Mutational analysis of a minibinder against an HMA domain-containing protein

Target, an HMA domain-containing protein from Bacilli (possibly a single domain of it): MAEETIFVNDATSEKPIQEIERLLHQLDGIERVLLDTSDGEIKVEFDDEKISIEQIVNTLKQHNFC

Starting minibinder, 86 residues: SSEENAILSKLNSLKDPEEVLELGLEFLKAEGSEEAAKVLEKAIEAYKKGPEELIKVYNEEKGKGNDRVFNYAFFKAEKMAKKELG

Computed backbone of the complex, before any changes:
Amino acid sequence: MAEETIFVNDATSEKPIQEIERLLHQLDGIERVLLDTSDGEIKVEFDDEKISIEQIVNTLKQHNFC
Amino acid sequence: SSEENAILSKLNSLKDPEEVLELGLEFLKAEGSEEAAKVLEKAIEAYKKGPEELIKVYNEEKGKGNDRVFNYAFFKAEKMAKKELG
């Protein structure tokens, strides 16, 4: 189980929050997604045997969140 | 829900871990999320002993709730407590 921080550069309104949470939880191996929308910090807890931080970041990039 | 989103926005404006936890606790009690509320009550008591104790409780108890408001309030308070310590 690993924990990493990612900063998103998108607007931090209600809709992007729900979209980020839904998007990440679709990925196998995501345990918990924590957002601080005041500075765009996302803390992700994940099973690093199932998914890597690179895959998580690439998913966010593909959806224009970072 | 729009009520959750409003609370999350208010949490972002607060500057004190105790206020963050109290707002989250108030919402969880109103929603009937009793287990998560008890965890935030424990966190409030821990912070009164110092930021180190809040961080300890966070690491021990963060998995005992899964409400959006619970997760955001607890994480934000822990982040603030870590900032106090440097």

The target site comprises strand residues Glu3, Arg32 to Asp36, Glu41, Lys43 and Glu45, helical residues Ile17, Gln18 and Glu21, and loop residues Glu14 and Thr37 to Asp39. It is largely acidic, with a hydrophobic stretch at Val33, Leu34 and Leu35.

All structures and binding outcomes here are computed rather than measured. Each variant mutates the best binder so far, called the baseline, and is compared with it. The first baseline is the starting design, which cannot be placed reliably on the target.

1. N5H/N71W/Y72N alters binder helix 1 and exchanges polar and aromatic character at adjacent positions of helix 5. The original residues have no defined contacts. The variant ranks lower and is dropped. Its placement is also uncertain, so no contact explains the result.

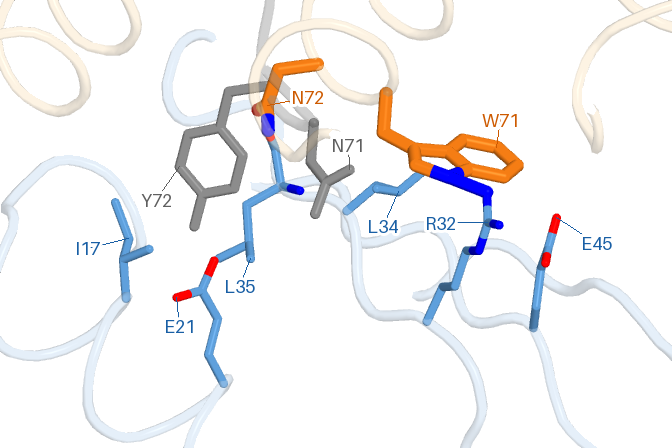
Y72N and N71W with target Ile17, Glu21, Arg32, Leu34, Leu35 and Glu45; close-ups show old side chains in gray, new ones in orange and target residues in blue. Each close-up shows one of several predicted models, with close polar atoms joined by dashes; the description keeps to bonds found in a majority of the models.

2. R68K/F75I replaces Arg68 and Phe75 in binder helix 5, neither with an assignable partner. Predicted affinity is lower, and the baseline stands. No dependable binding mode emerges from which to infer a cause.

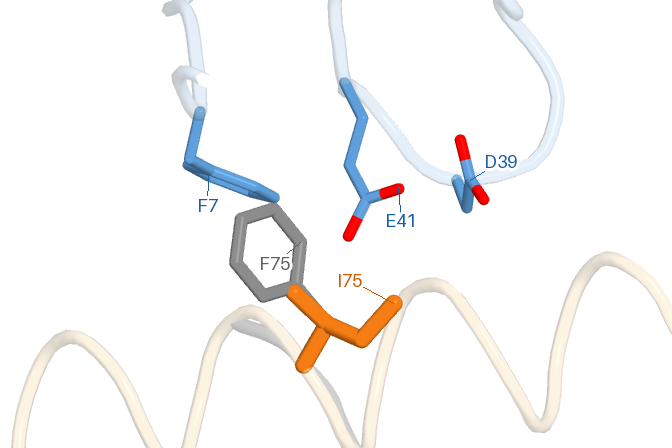
F75I in superposed models, with target Phe7, Asp39 and Glu41.

3. K62E/K79Y/K82L removes three binder lysines with no established contacts, one in a loop and two in helix 5. The combination is predicted to impair binding and is discarded. The complex remains ill defined, although losing positive charge may be unfavorable against an acidic target.

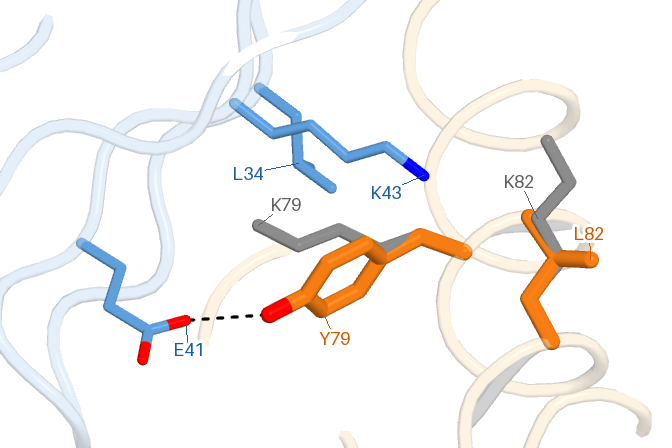
K79Y and K82L in superposed models, with target Leu34, Glu41 and Lys43.

4. N12Y/E78Q adds an aromatic ring to binder helix 1 and neutralizes an acid in helix 5, at positions with no known partners. This variant is a poorer predicted binder and is not kept. Its orientation is unresolved, leaving the reason unclear.

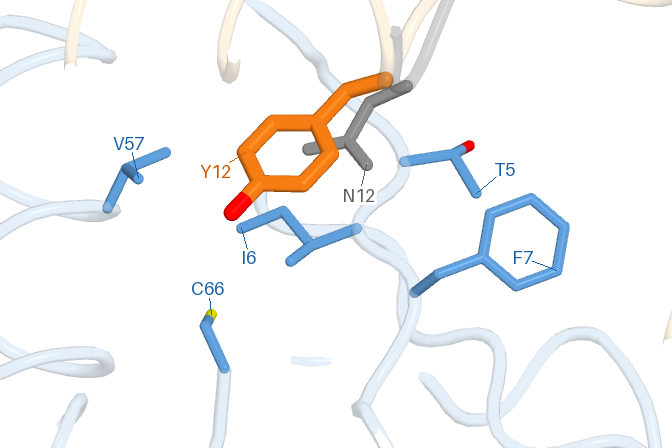
N12Y in superposed models, with target Thr5, Ile6, Phe7, Val57 and Cys66.

5. R68Y/K79G replaces two basic residues of binder helix 5 whose contacts are undetermined. It is expected to reduce affinity, so the starting design remains the baseline. Docking is still unreliable; the lost charge or glycine's low helix propensity could contribute.

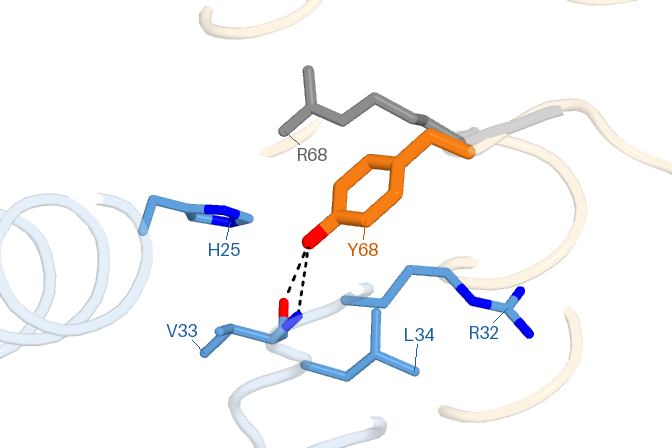
R68Y in superposed models, with target His25, Arg32, Val33 and Leu34.

6. G65S/F75W/E84A changes binder loop residue Gly65 and helix 5 residues Phe75 and Glu84, none with defined contacts. Predicted affinity is higher, and all three mutations enter the baseline. The binder now adopts a defined pose, with its Trp75 lying against target Leu34, Leu35, Asp36, Glu41, Ile42 and Lys43. Binder Ser65 only grazes target Arg32, and binder Ala84 has no persistent partner. The larger indole plausibly anchors the helix by covering the leucines and the aliphatic parts of nearby charged residues, but its contribution is not isolated.

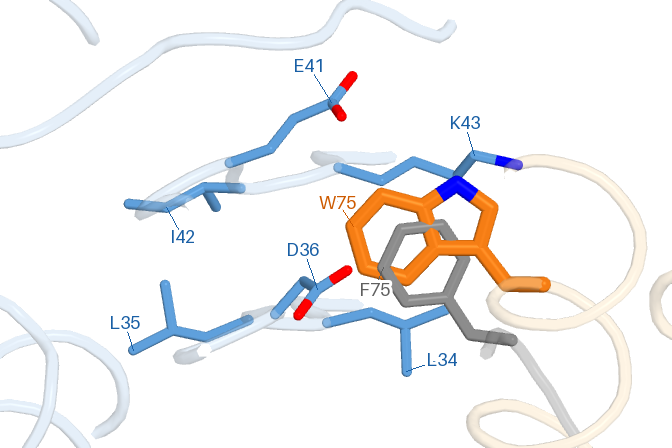
F75W with target Leu34, Leu35, Asp36, Glu41, Ile42 and Lys43.

7. N12F/Y72F/W75K replaces binder Asn12, which hydrogen-bonds to target Thr37, binder Tyr72, which rests on target Leu35 and Asp36, and the tryptophan spanning the target strands. The variant ranks far lower and is rejected. The defined pose is lost, perhaps because a flexible, charged lysine cannot reproduce the indole's broad packing, though either phenylalanine may also matter.

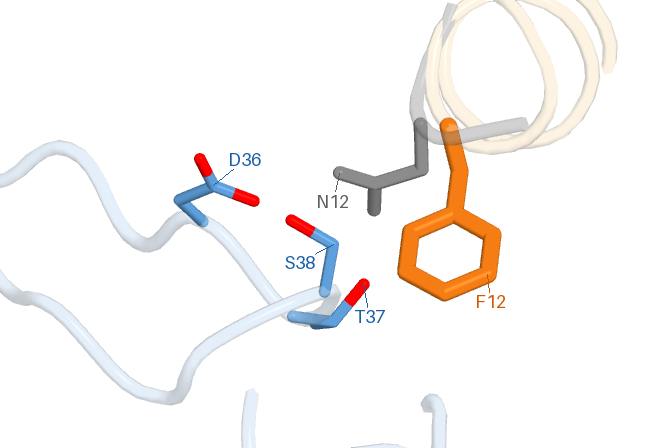
N12F in superposed models, with target Asp36, Thr37 and Ser38.

8. N59K/Y72F/W75F changes binder Asn59, which has no lasting target contact, and the two aromatics that meet target Leu35 and Asp36. Predicted affinity is much lower, and the baseline is retained. The binder no longer docks reliably despite keeping rings at both positions. Aromatic character alone therefore seems insufficient: the indole's size or the tyrosine hydroxyl may be needed, although an effect of N59K is not excluded.

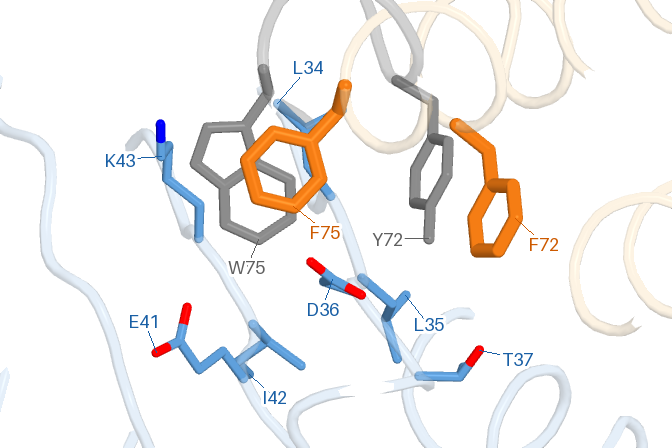
W75F and Y72F with target Leu34 to Thr37 and Glu41 to Lys43.

9. N5E/K76H/K79R alters three polar binder residues. Asn5 hydrogen-bonds to target Glu14, Lys76 pairs with target Asp36 and hydrogen-bonds to target Ser38, and Lys79 forms salt bridges with target Asp36, Asp39 and Glu41. The mutations are predicted to impair binding severely and are dropped. No reliable pose remains. The new glutamate may repel target Glu14, a mostly neutral histidine would weaken ion pairing, and arginine may fit the acidic cluster less well.

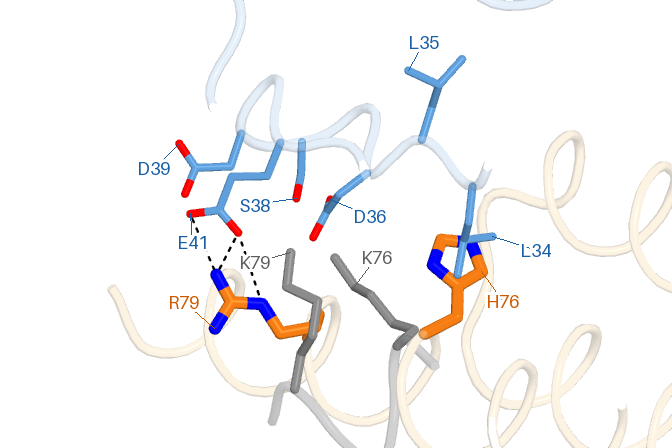
K79R and K76H with target residues including Asp36, Ser38, Asp39 and Glu41.

10. S65F/R68K/W75K replaces binder Ser65 and Arg68, in marginal contact with target Arg32 and Glu21 respectively, along with the binder's extensively packed Trp75. The result is a far poorer predicted binder, and the baseline is unchanged. Placement becomes uncertain, as in variant 7, making their shared W75K the likeliest cause.

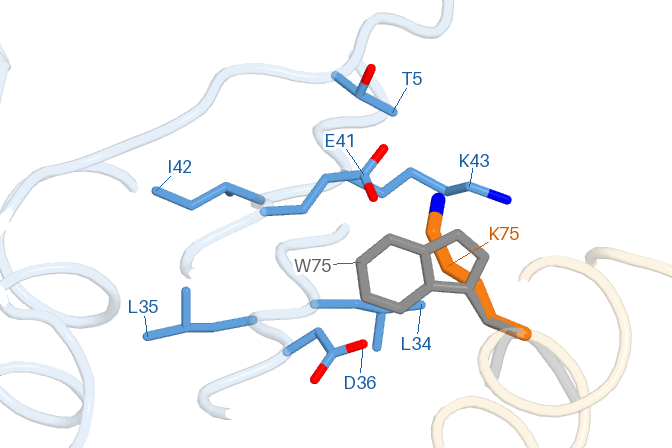
W75K in superposed models, with target residues including Leu34, Leu35, Asp36, Glu41 and Lys43.

11. N5G/S65D/K79R changes the binder residues that respectively hydrogen-bond to target Glu14, brush target Arg32 and bridge target Asp36, Asp39 and Glu41. It is expected to reduce affinity sharply and is set aside. New contacts cannot be assigned. K79R recurs from variant 9, suggesting that positive charge alone may not suffice there, but glycine could also destabilize helix 1, and aspartate adds negative charge near an acidic target.

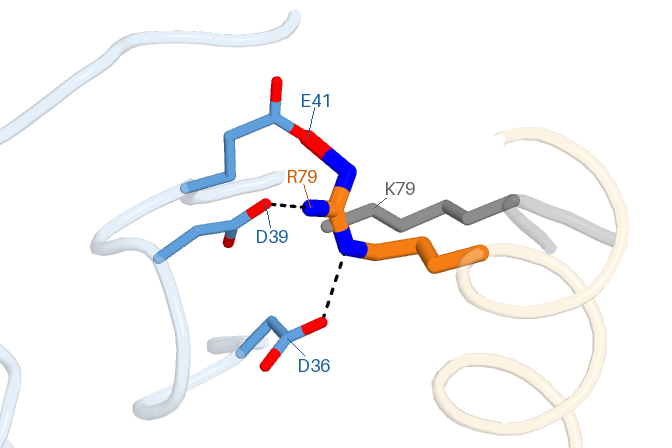
K79R with target Asp36, Asp39 and Glu41.

12. S9K/V57T/G86Q alters binder helix 1, helix 4 and the C terminus, at residues with no consistent target contact. The variant is predicted to improve binding and becomes the baseline. The new side chains make no sustained contact either. Elsewhere, binder Tyr72 gains a hydrogen bond to target Glu21, while binder Asn71 and Lys76 lose packing against target Leu34 and Asp36 respectively. Added positive charge or a small repositioning may help, but the contacts do not clearly explain the gain.

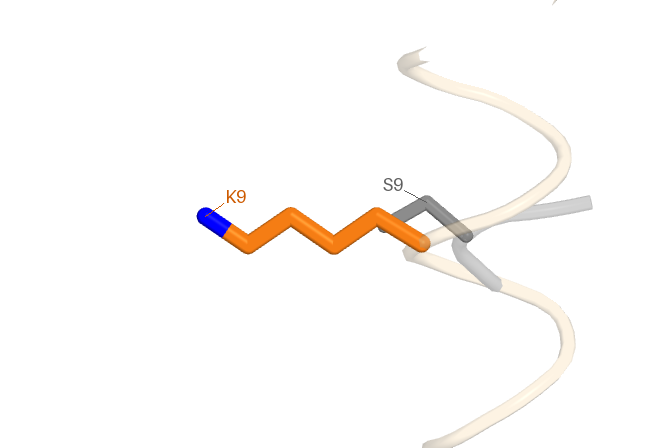
S9K, with no target residue near enough to be drawn.

13. K62D/N71M/W75R reverses the charge of binder Lys62, which pairs with target Glu3 and Glu45 close to target Lys43. It also replaces binder Asn71, lightly touching target Arg32 and Leu34, and the strand-covering tryptophan. Predicted affinity is far lower, so the baseline stays. The pose becomes indeterminate, plausibly through both acid–acid repulsion and loss of indole packing.

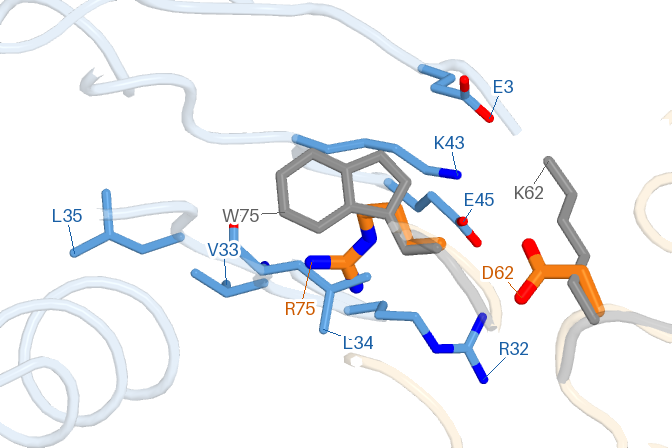
W75R and K62D in superposed models, with target residues including Glu3, Leu34, Leu35, Lys43 and Glu45.

14. G63S/Y72D/K79A replaces binder Gly63, which skims target Arg32, and the binder's Tyr72 and Lys79. The tyrosine lies on target Leu34 and Leu35 and hydrogen-bonds to target Glu21 and the Leu35 backbone; the lysine bridges the acidic cluster. This variant ranks much lower and is discarded. It has no dependable pose, probably because aspartate brings an acid toward target Glu21 in place of a ring, while alanine cannot form salt bridges.

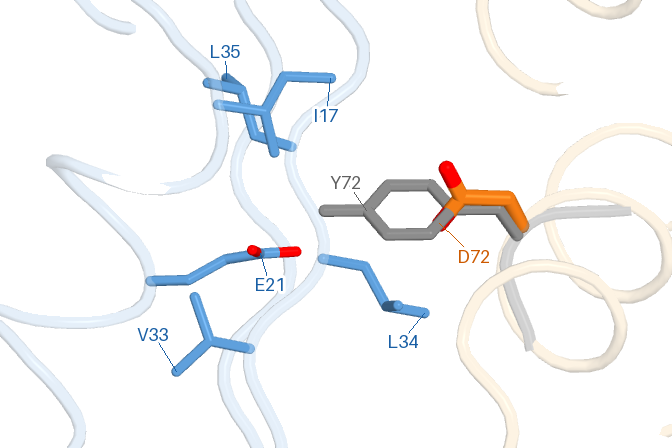
Y72D in superposed models, with target Ile17, Glu21, Val33, Leu34 and Leu35.

15. L8Y/K62I enlarges binder Leu8, in slight contact with target Ile17, and removes the lysine paired with target Glu3 and Glu45. The pair is expected to reduce affinity greatly and is not adopted. Docking is unreliable even with helix 5 intact. The lost salt bridges offer one explanation, and crowding by the new tyrosine another.

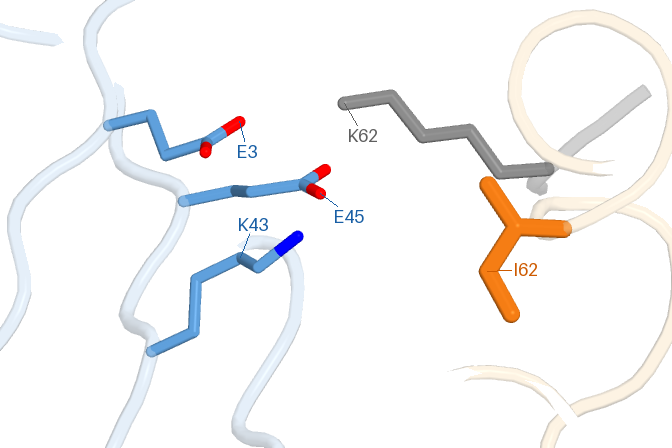
K62I with target Glu3, Lys43 and Glu45.

16. S65E/R68N/N71V replaces binder Arg68, now salt-bridged to target Glu21, and binder Ser65 and Asn71, both grazing target Arg32. Predicted affinity is about the same, and the baseline is kept. In a shifted pose, binder Asn68 hydrogen-bonds to target Arg32, binder Val71 sits against target Arg32, Leu34 and Lys43, and binder Glu65 has no regular partner. Binder Lys9 and Asn12 gain contacts with target Glu14 and Thr37 respectively. These gains seem to offset the loss of the arginine's bridge and of the binder–target interactions Lys62–Glu3, Tyr72–Glu21 and Trp75–Leu35.

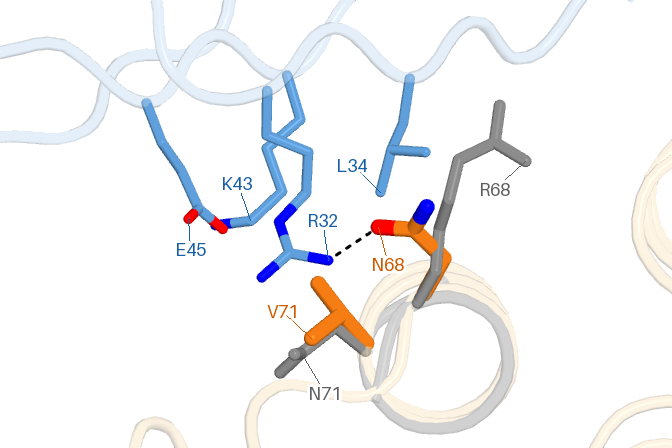
N71V and R68N in superposed models, with target Arg32, Leu34, Lys43 and Glu45.

17. N12L/V20I replaces binder Asn12, which hydrogen-bonds to target Thr37 and rests against target Ser38, and binder Val20, a helix 2 residue without persistent target contact. The variant is expected to enhance affinity, and both mutations are kept. Binder Leu12 packs against target Asp36, while binder Ile20 stays out of the interface. Binder Tyr72 and Lys76 gain packing with target Glu21 and Asp36 respectively, and binder Lys83 pairs with target Asp39. Helix 5 may thus be seated more closely, through either mutation or both.

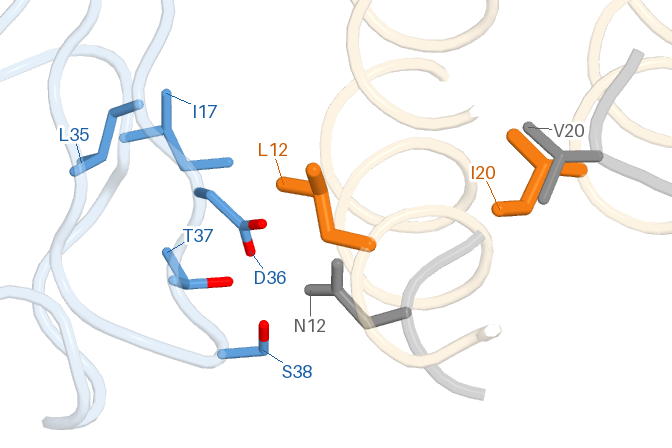
N12L and V20I with target Ile17 and Leu35 to Ser38.

The best design is variant 17, which carries S9K/N12L/V20I/V57T/G65S/F75W/E84A/G86Q. It ranks far higher than the start and has a confidently predicted interface.

Final sequence: SSEENAILKKLLSLKDPEEILELGLEFLKAEGSEEAAKVLEKAIEAYKKGPEELIKTYNEEKGKSNDRVFNYAFWKAEKMAKKALQ

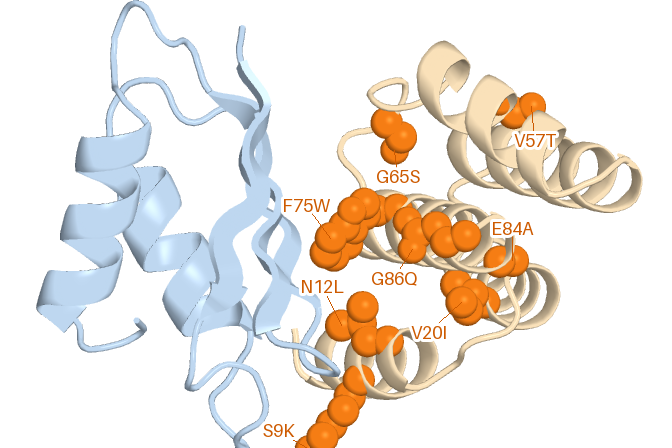
The final complex, with the target in pale blue, the binder in pale orange and side chains that differ from the start as orange spheres.

The predictions favor a binder whose helix 5 lays two aromatic residues across target Leu34 and Leu35. Binder position 75 suits a broad tryptophan, and position 72 a tyrosine that also hydrogen-bonds to target Glu21 and the Leu35 backbone. Basic binder residues complement the surrounding acids: Lys76, Lys79 and Lys83 meet the target's Asp36, Asp39 and Glu41 cluster, Lys62 meets target Glu3 and Glu45, and Arg68 meets target Glu21. Leucine at binder position 12 adds peripheral packing, and positions 65, 68 and 71 tolerate at least one joint replacement.

The predictions disfavor variants that shrink or charge binder Trp75, replace its Tyr72, or substitute its Lys62, Lys76 or Lys79, even with seemingly conservative changes such as Y72F or K79R. Because mutations always occur in combination, each of these positional preferences is an inference.